# Side-chain substitutions in a minibinder against a Nocardia carrier domain-containing protein

The target was a carrier domain-containing protein from Nocardia, possibly a single domain of it.

Target sequence: MVQERIWGIVGQVCGAGYTEPAANFYELGGDSLLAGELMSALRKEFGVEVPMNLLFEAPDMGTFVNDAVLLVDSPRA

Starting binder sequence: PKLSFEEIEELLKEADTEEEAEKILDKAVKQIGEQEAKNPKEKQEKIAKDLNKLMQAVAPAQLAKLERGKDKKEVTKMGDKLIAKLMKKLNQ

Computed backbone of the complex, before any changes:
């Protein structure tokens, strides 16, 4: 259920358009401030520091969320 | 003397201009590039880790400026430029 929780946070912080797996963060209008807010929310929810480059380098939101799930399910940071 | 990431974050929060922020970032990136490592692979891994920590400091600095009443559009533009500079370094 971690994946569903992460998608929920994406929708809450960024908006419903960002919950489309094929969508690209920058193409939706994402910026450095929104990225920081998303990472802060994920850190608060799961206690995991998700590196910013995972979001910025991801080709789409689906790739980012899959990578974030792996970090949350890994040994704790 | 080297700056800690906490000191760099504080300096970025206080920087009111793109020029001031870029000077702080340039010093931090130079510091990261000068660090010691056993071999080139380990050095690149340390550089990548530290560049990501610098990127993580941008949002707190943006929020601090917004709390001081700085224009959101200008704060976001400055932050985006700093992130782009760091991403370019990360991909070199």

All structures and changes in binding described here were predicted by computer, and none was measured experimentally.

1. The first variant applied K72R+D80F to helix 4 of the binder. K72 had grazed target L33, while D80 had hydrogen-bonded to both the side chain and backbone of target S32. The modelled interaction became far weaker, leaving the starting design as the running best. The variant could not be placed reliably on the target. A phenylalanine side chain cannot replace aspartate's hydrogen bonds, a plausible cause, although K72R may have contributed.

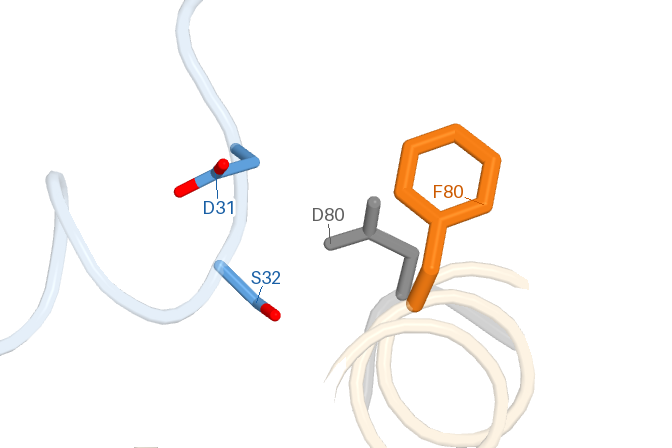
D80F near target D31 and S32, overlaid on the earlier design's pose, with the old side chain gray, the new one orange and target residues blue. Here and below, any dashes link polar atoms that lie close in one sampled model; the text follows the consensus of the predictions, so the two can differ.

2. K72M alone changed the binder lysine that lay at the edge of target L33. This was a poorer predicted binder and was set aside. Its binding mode was uncertain. So faint a contact hardly explains the loss, but lysine's positive charge may suit this acidic target.

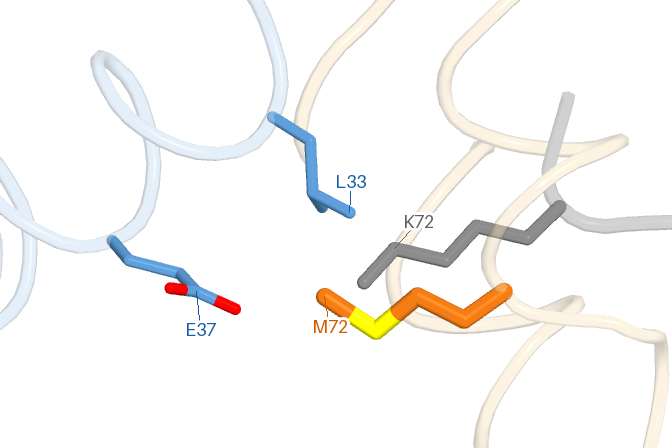
K72M beside target L33 and E37.

3. P60Q+T76I replaced a helix 3 proline with no persistent target contact and a helix 4 threonine resting on target D31. The pair was predicted to boost binding and became the running best. Q60 hydrogen-bonded to target S40, and I76 reached target L33 as well as D31. Binder L63 also gained contact with target E37, and binder L66 with target L33. Either the added hydrogen bond or better burial of the target leucine could account for the gain.

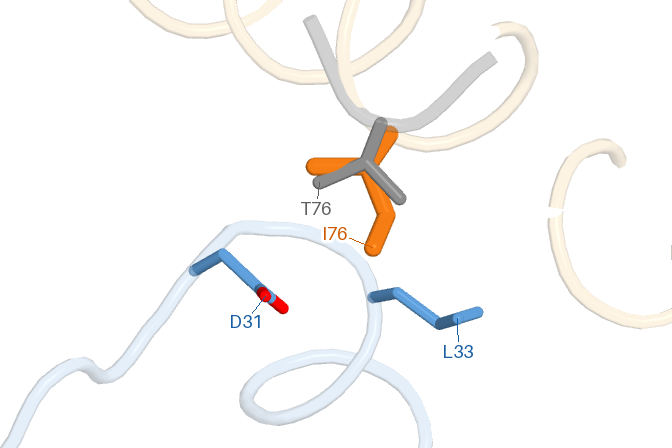
T76I with target D31 and L33.

4. In L63P+I83A, the binder's leucine had lain against target L33 and E37, and its isoleucine against target S32 and F56. The variant was far inferior by the score and was dropped. No dependable complex emerged. Proline probably disrupted helix 3, while alanine would cover much less of the target's aromatic ring.

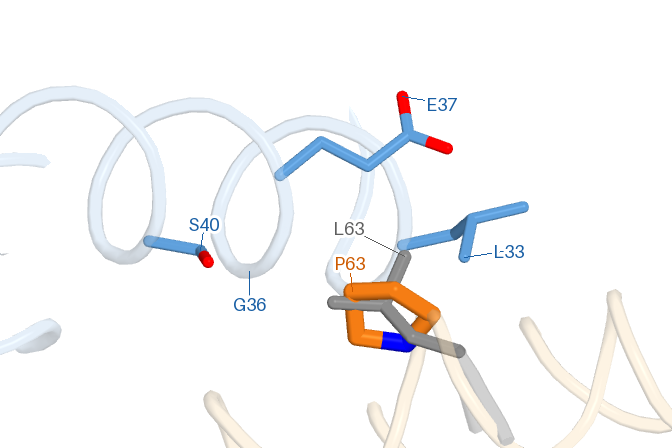
L63P near target L33, G36, E37 and S40.

5. I76L+M87D altered two helix 4 residues: I76 had contacted target D31 and L33, and M87 had contacted target N53, F56 and E57. Predicted binding fell sharply, so the running best stood. With the binder's position unresolved, one possible explanation is that aspartate put a negative charge near target E57 and removed nonpolar cover from target F56.

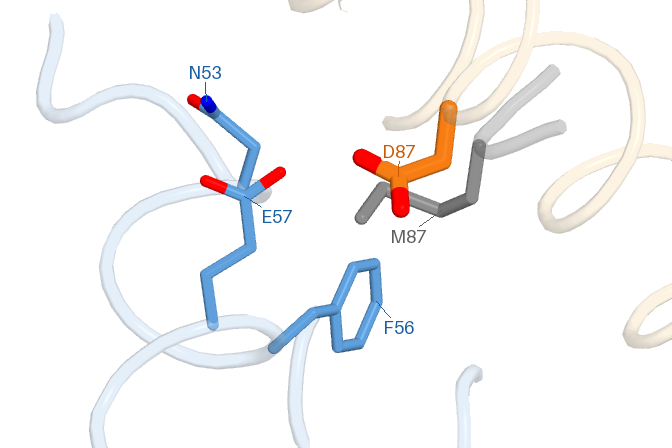
M87D facing target N53, F56 and E57.

6. Next came M55G+L90D. Binder M55 had nestled against target M52 and F56, and binder L90 against target N53. The result was a much poorer predicted binder and was not kept. It had no convincing docked arrangement. Both substitutions removed hydrophobic surface, and glycine may also have loosened helix 3.

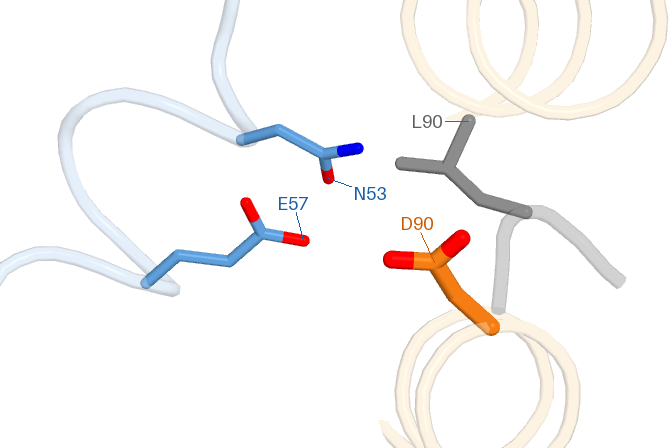
L90D alongside target N53 and E57.

7. L63K+M87E exchanged the binder leucine touching target L33 and E37 and the methionine touching target N53, F56 and E57. The modelled interaction got weaker, and the running best was retained. K63 made no lasting contact, and binder Q56 lost target M52. E87 still leaned on target F56 and formed a hydrogen bond to target Y26, which apparently did not make up for the lost packing.

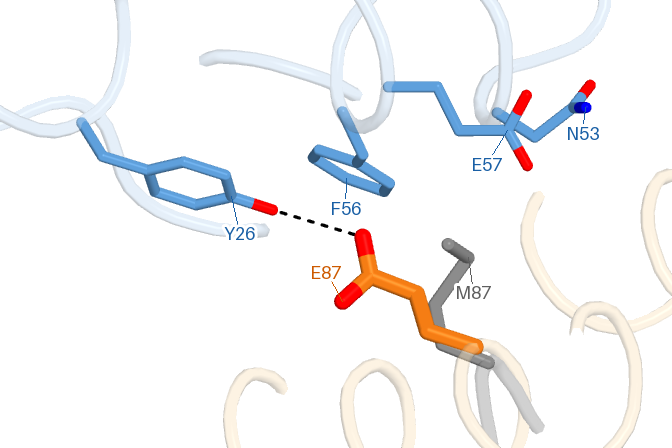
M87E among target Y26, N53, F56 and E57.

8. L63N+M87K changed the same binder residues, one seated by target L33 and E37 and the other by target N53, F56 and E57. This pair was predicted to diminish binding greatly and was discarded. The complex could not be modelled with confidence. Variants with either charge at position 87 had now lost ground, suggesting a nonpolar preference, though each had carried a second substitution.

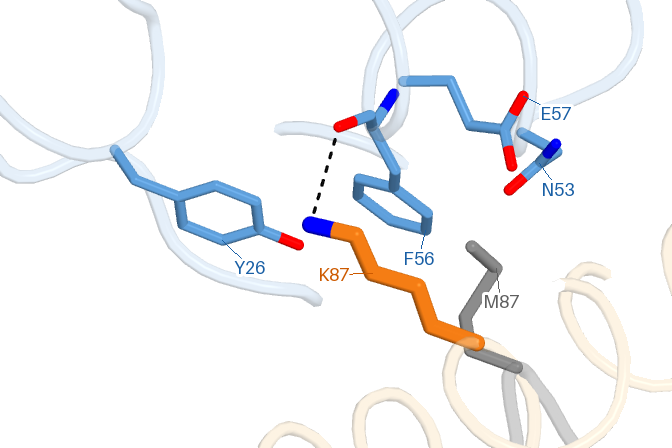
M87K among target Y26, N53, F56 and E57.

9. N52D+K72W spanned helices 3 and 4. Binder N52 had touched target P51 and hydrogen-bonded to the target's M52 and N53 backbone and N53 side chain, whereas K72 only brushed target L33. By the score the variant was greatly inferior, and it went no further. Its contacts could not be established. Aspartate lacks asparagine's side-chain hydrogen-bond donor, and tryptophan adds bulk while removing a charge, so either could have been responsible.

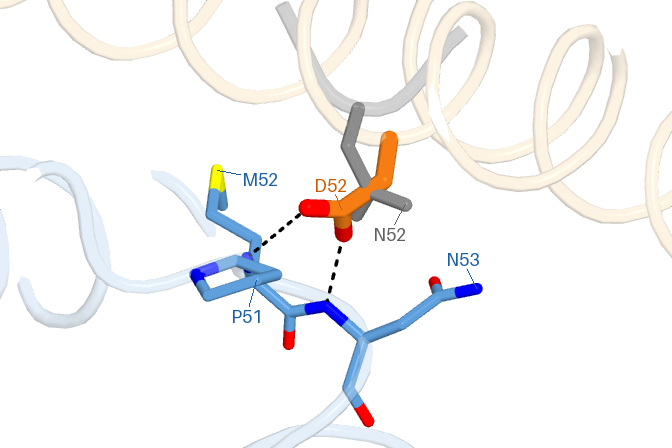
N52D next to target P51, M52 and N53.

10. K72F+I76W placed two aromatic residues in helix 4, where K72 had skimmed target L33 and I76 had covered target D31 and L33. The modelled interaction weakened severely, and neither substitution was kept. No trustworthy orientation was found. The rings may have been too large to fit around the target leucine.

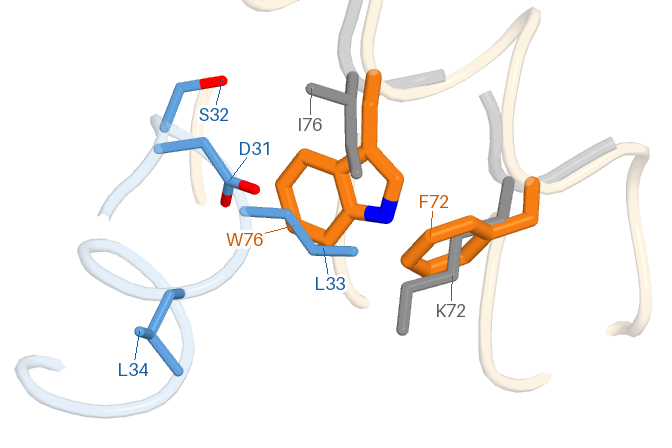
K72F+I76W overlaid on the earlier design's pose, with target D31, S32, L33 and L34.

11. N52D+Q62M replaced two helix 3 amides. N52 had engaged target P51, M52 and N53, while Q62 had hydrogen-bonded to target S32 and rested against target L33. This far poorer predicted binder left the running best unchanged. D52 kept target P51 and the bond to the target's M52 backbone, but lost target N53 and sat near the like charge of target E49. M62 only grazed target L33, which binder L66 no longer contacted. Charge repulsion and missing hydrogen bonds were likely causes.

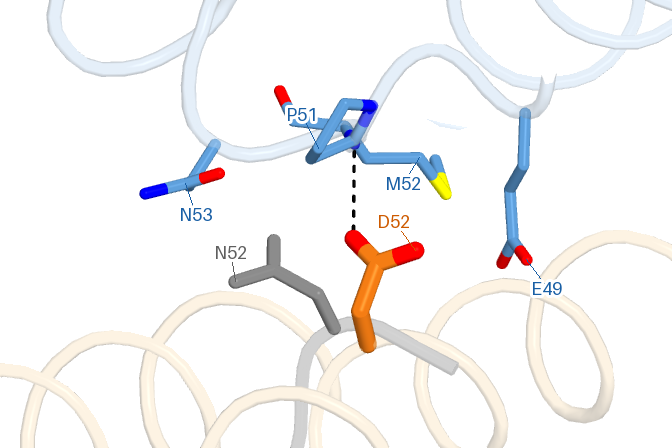
N52D with target E49, P51, M52 and N53.

12. L63I swapped the binder leucine lying against target L33 and E37 for its isomer. The modelled interaction got stronger, making this the running best. I63 retained target E37 but not L33, so the contacts did not explain the gain. Its different branching may simply have fitted better.

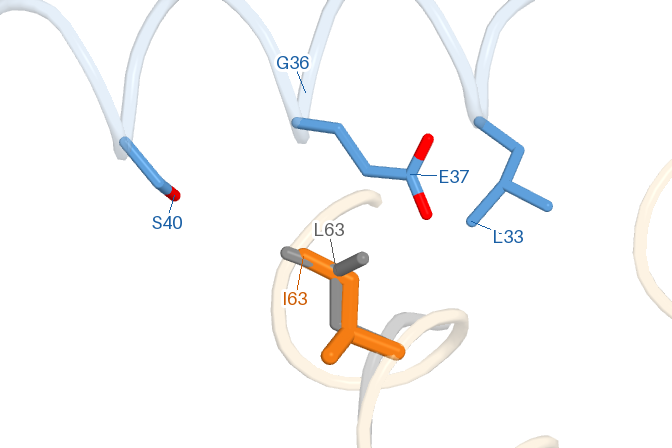
L63I near target L33, G36, E37 and S40.

13. A59Y+I83Y enlarged binder A59, which touched target M52, and binder I83, which touched target S32 and F56. The substitutions were predicted to diminish binding steeply and were rejected. Y59 reached target L33, G36 and E37, and Y83 added target M52. However, binder N52 lost its packing and backbone hydrogen bond with target N53, and binder Q56 lost target M52. The tyrosines may have wedged that end of the interface open.

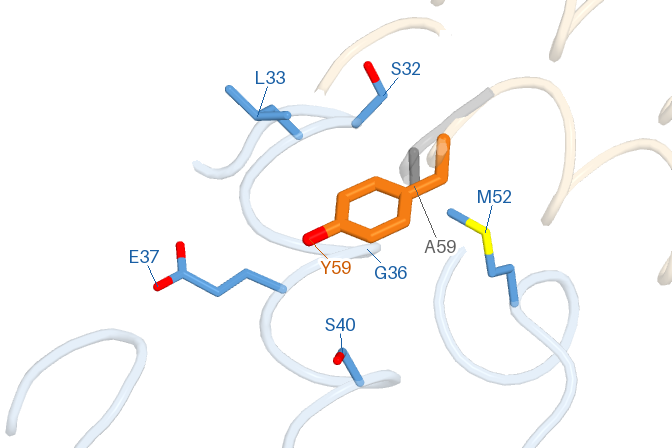
A59Y surrounded by target S32, L33, G36, E37, S40 and M52.

14. Before Q62L+L90T, binder Q62 had bonded to target S32 and contacted target L33, and binder L90 had rested on target N53. The variant was inferior by the score and was not carried forward. L62 kept both neighbours without the hydrogen bond, and T90 merely brushed target E57. Binder I63 gained target G36, but hydrogen bonds to target S40 and the target's N53 backbone disappeared, as did binder Q56's contact with target M52. These scattered changes suggested that the binder had shifted.

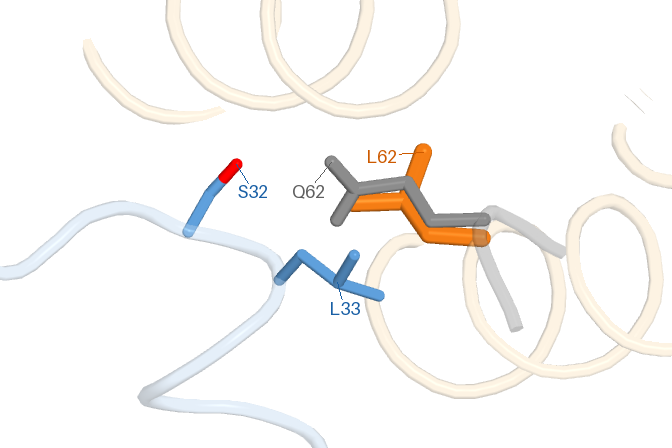
Q62L beside target S32 and L33.

15. P1S+Q62M changed the binder's first residue, which had no regular target partner, and the glutamine engaging target S32 and L33. It gave a better predicted binder, the new running best. S1 remained out of contact, M62 only skimmed target L33, and binder L66 lost that leucine, so the contacts offered no explanation. Since Q62M was tolerated here, N52D became the likelier cause of the loss in variant 11, although the backgrounds differed.

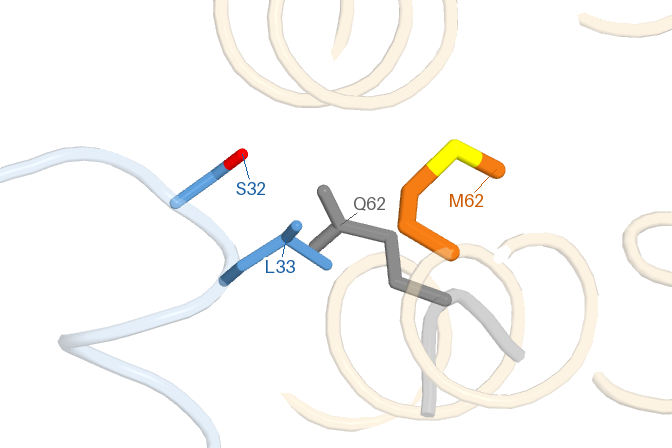
Q62M beside target S32 and L33.

16. L25V+Q56N shortened a helix 2 leucine with no stable target contact and a helix 3 glutamine that had bonded to target S40 and touched target M52. Superior by the score, the variant took over as the running best. N56 lightly touched target M39 and M52. Binder Q60 gained a hydrogen bond to the backbone of target G36, binder I63 met the same glycine, and binder K72 settled against target L33. The shorter amide may have allowed closer seating, but its effect was not separated from that of L25V.

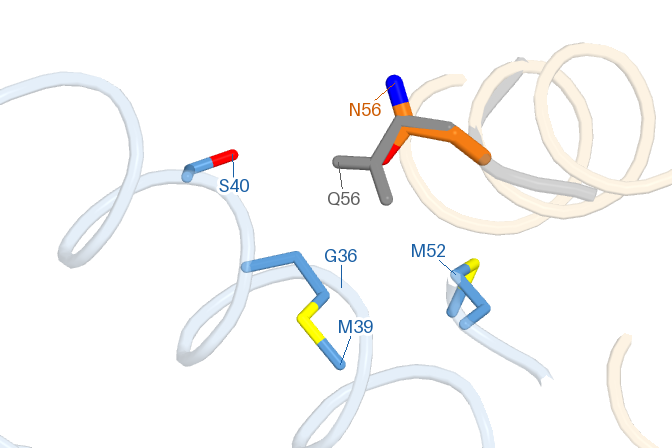
Q56N with target G36, M39, S40 and M52.

17. A59R replaced the helix 3 alanine that sat just within reach of target S32, G36 and M52. The modelled interaction became much weaker, and the substitution was dropped. No reliable binding geometry remained. Together with the variant containing A59Y, this suggested that there was little room for a large side chain.

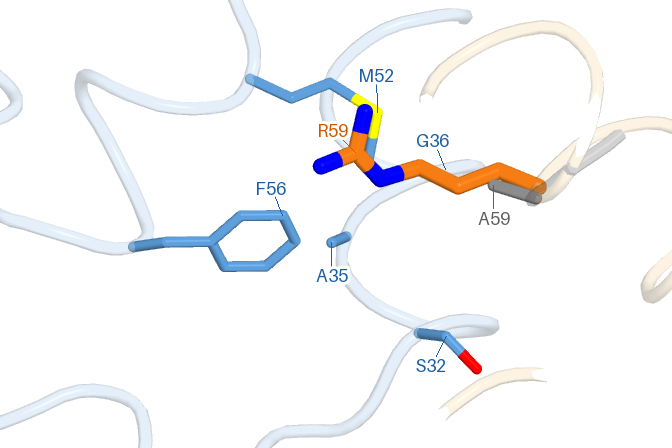
A59R overlaid on the earlier design's pose, with target S32, A35, G36, M52 and F56.

The best design overall was variant 16, carrying P1S+L25V+Q56N+P60Q+Q62M+L63I+T76I. It was a far better predicted binder than the starting design, and its interface was modelled with confidence.

Final binder sequence: SKLSFEEIEELLKEADTEEEAEKIVDKAVKQIGEQEAKNPKEKQEKIAKDLNKLMNAVAQAMIAKLERGKDKKEVIKMGDKLIAKLMKKLNQ

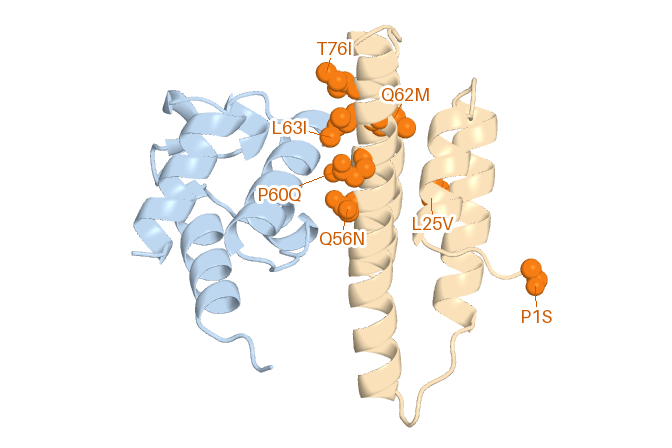
The final complex, with the target pale blue, the binder pale orange and side chains that differ from the start as orange spheres.

Against this target, the predictions favor two hydrophobic patches on binder helices 3 and 4. Binder M55, I83 and M87 cover target F56, with M55 also reaching target M52 and nearby L90 resting on target N53. Binder I63, V75 and I76, joined by K72, surround target L33. Medium-sized nonpolar side chains appear to suit both patches, with isoleucine preferred to leucine at position 63, although lysine is preferred to methionine at 72.

The favored design also has polar anchors: binder N52 bonds to target M52 and N53, binder D80 to target S32, binder Q60 to target G36 and S40, and binder N91 to target E57. The predictions further favor keeping binder position 59 small. They argue against aspartate at 52, charges at 63, 87 or 90, aromatic bulk at 72, 76, 80 or 83, and helix-breaking residues at 55 or 63, though these warnings rest on paired substitutions and are less certain for any one position.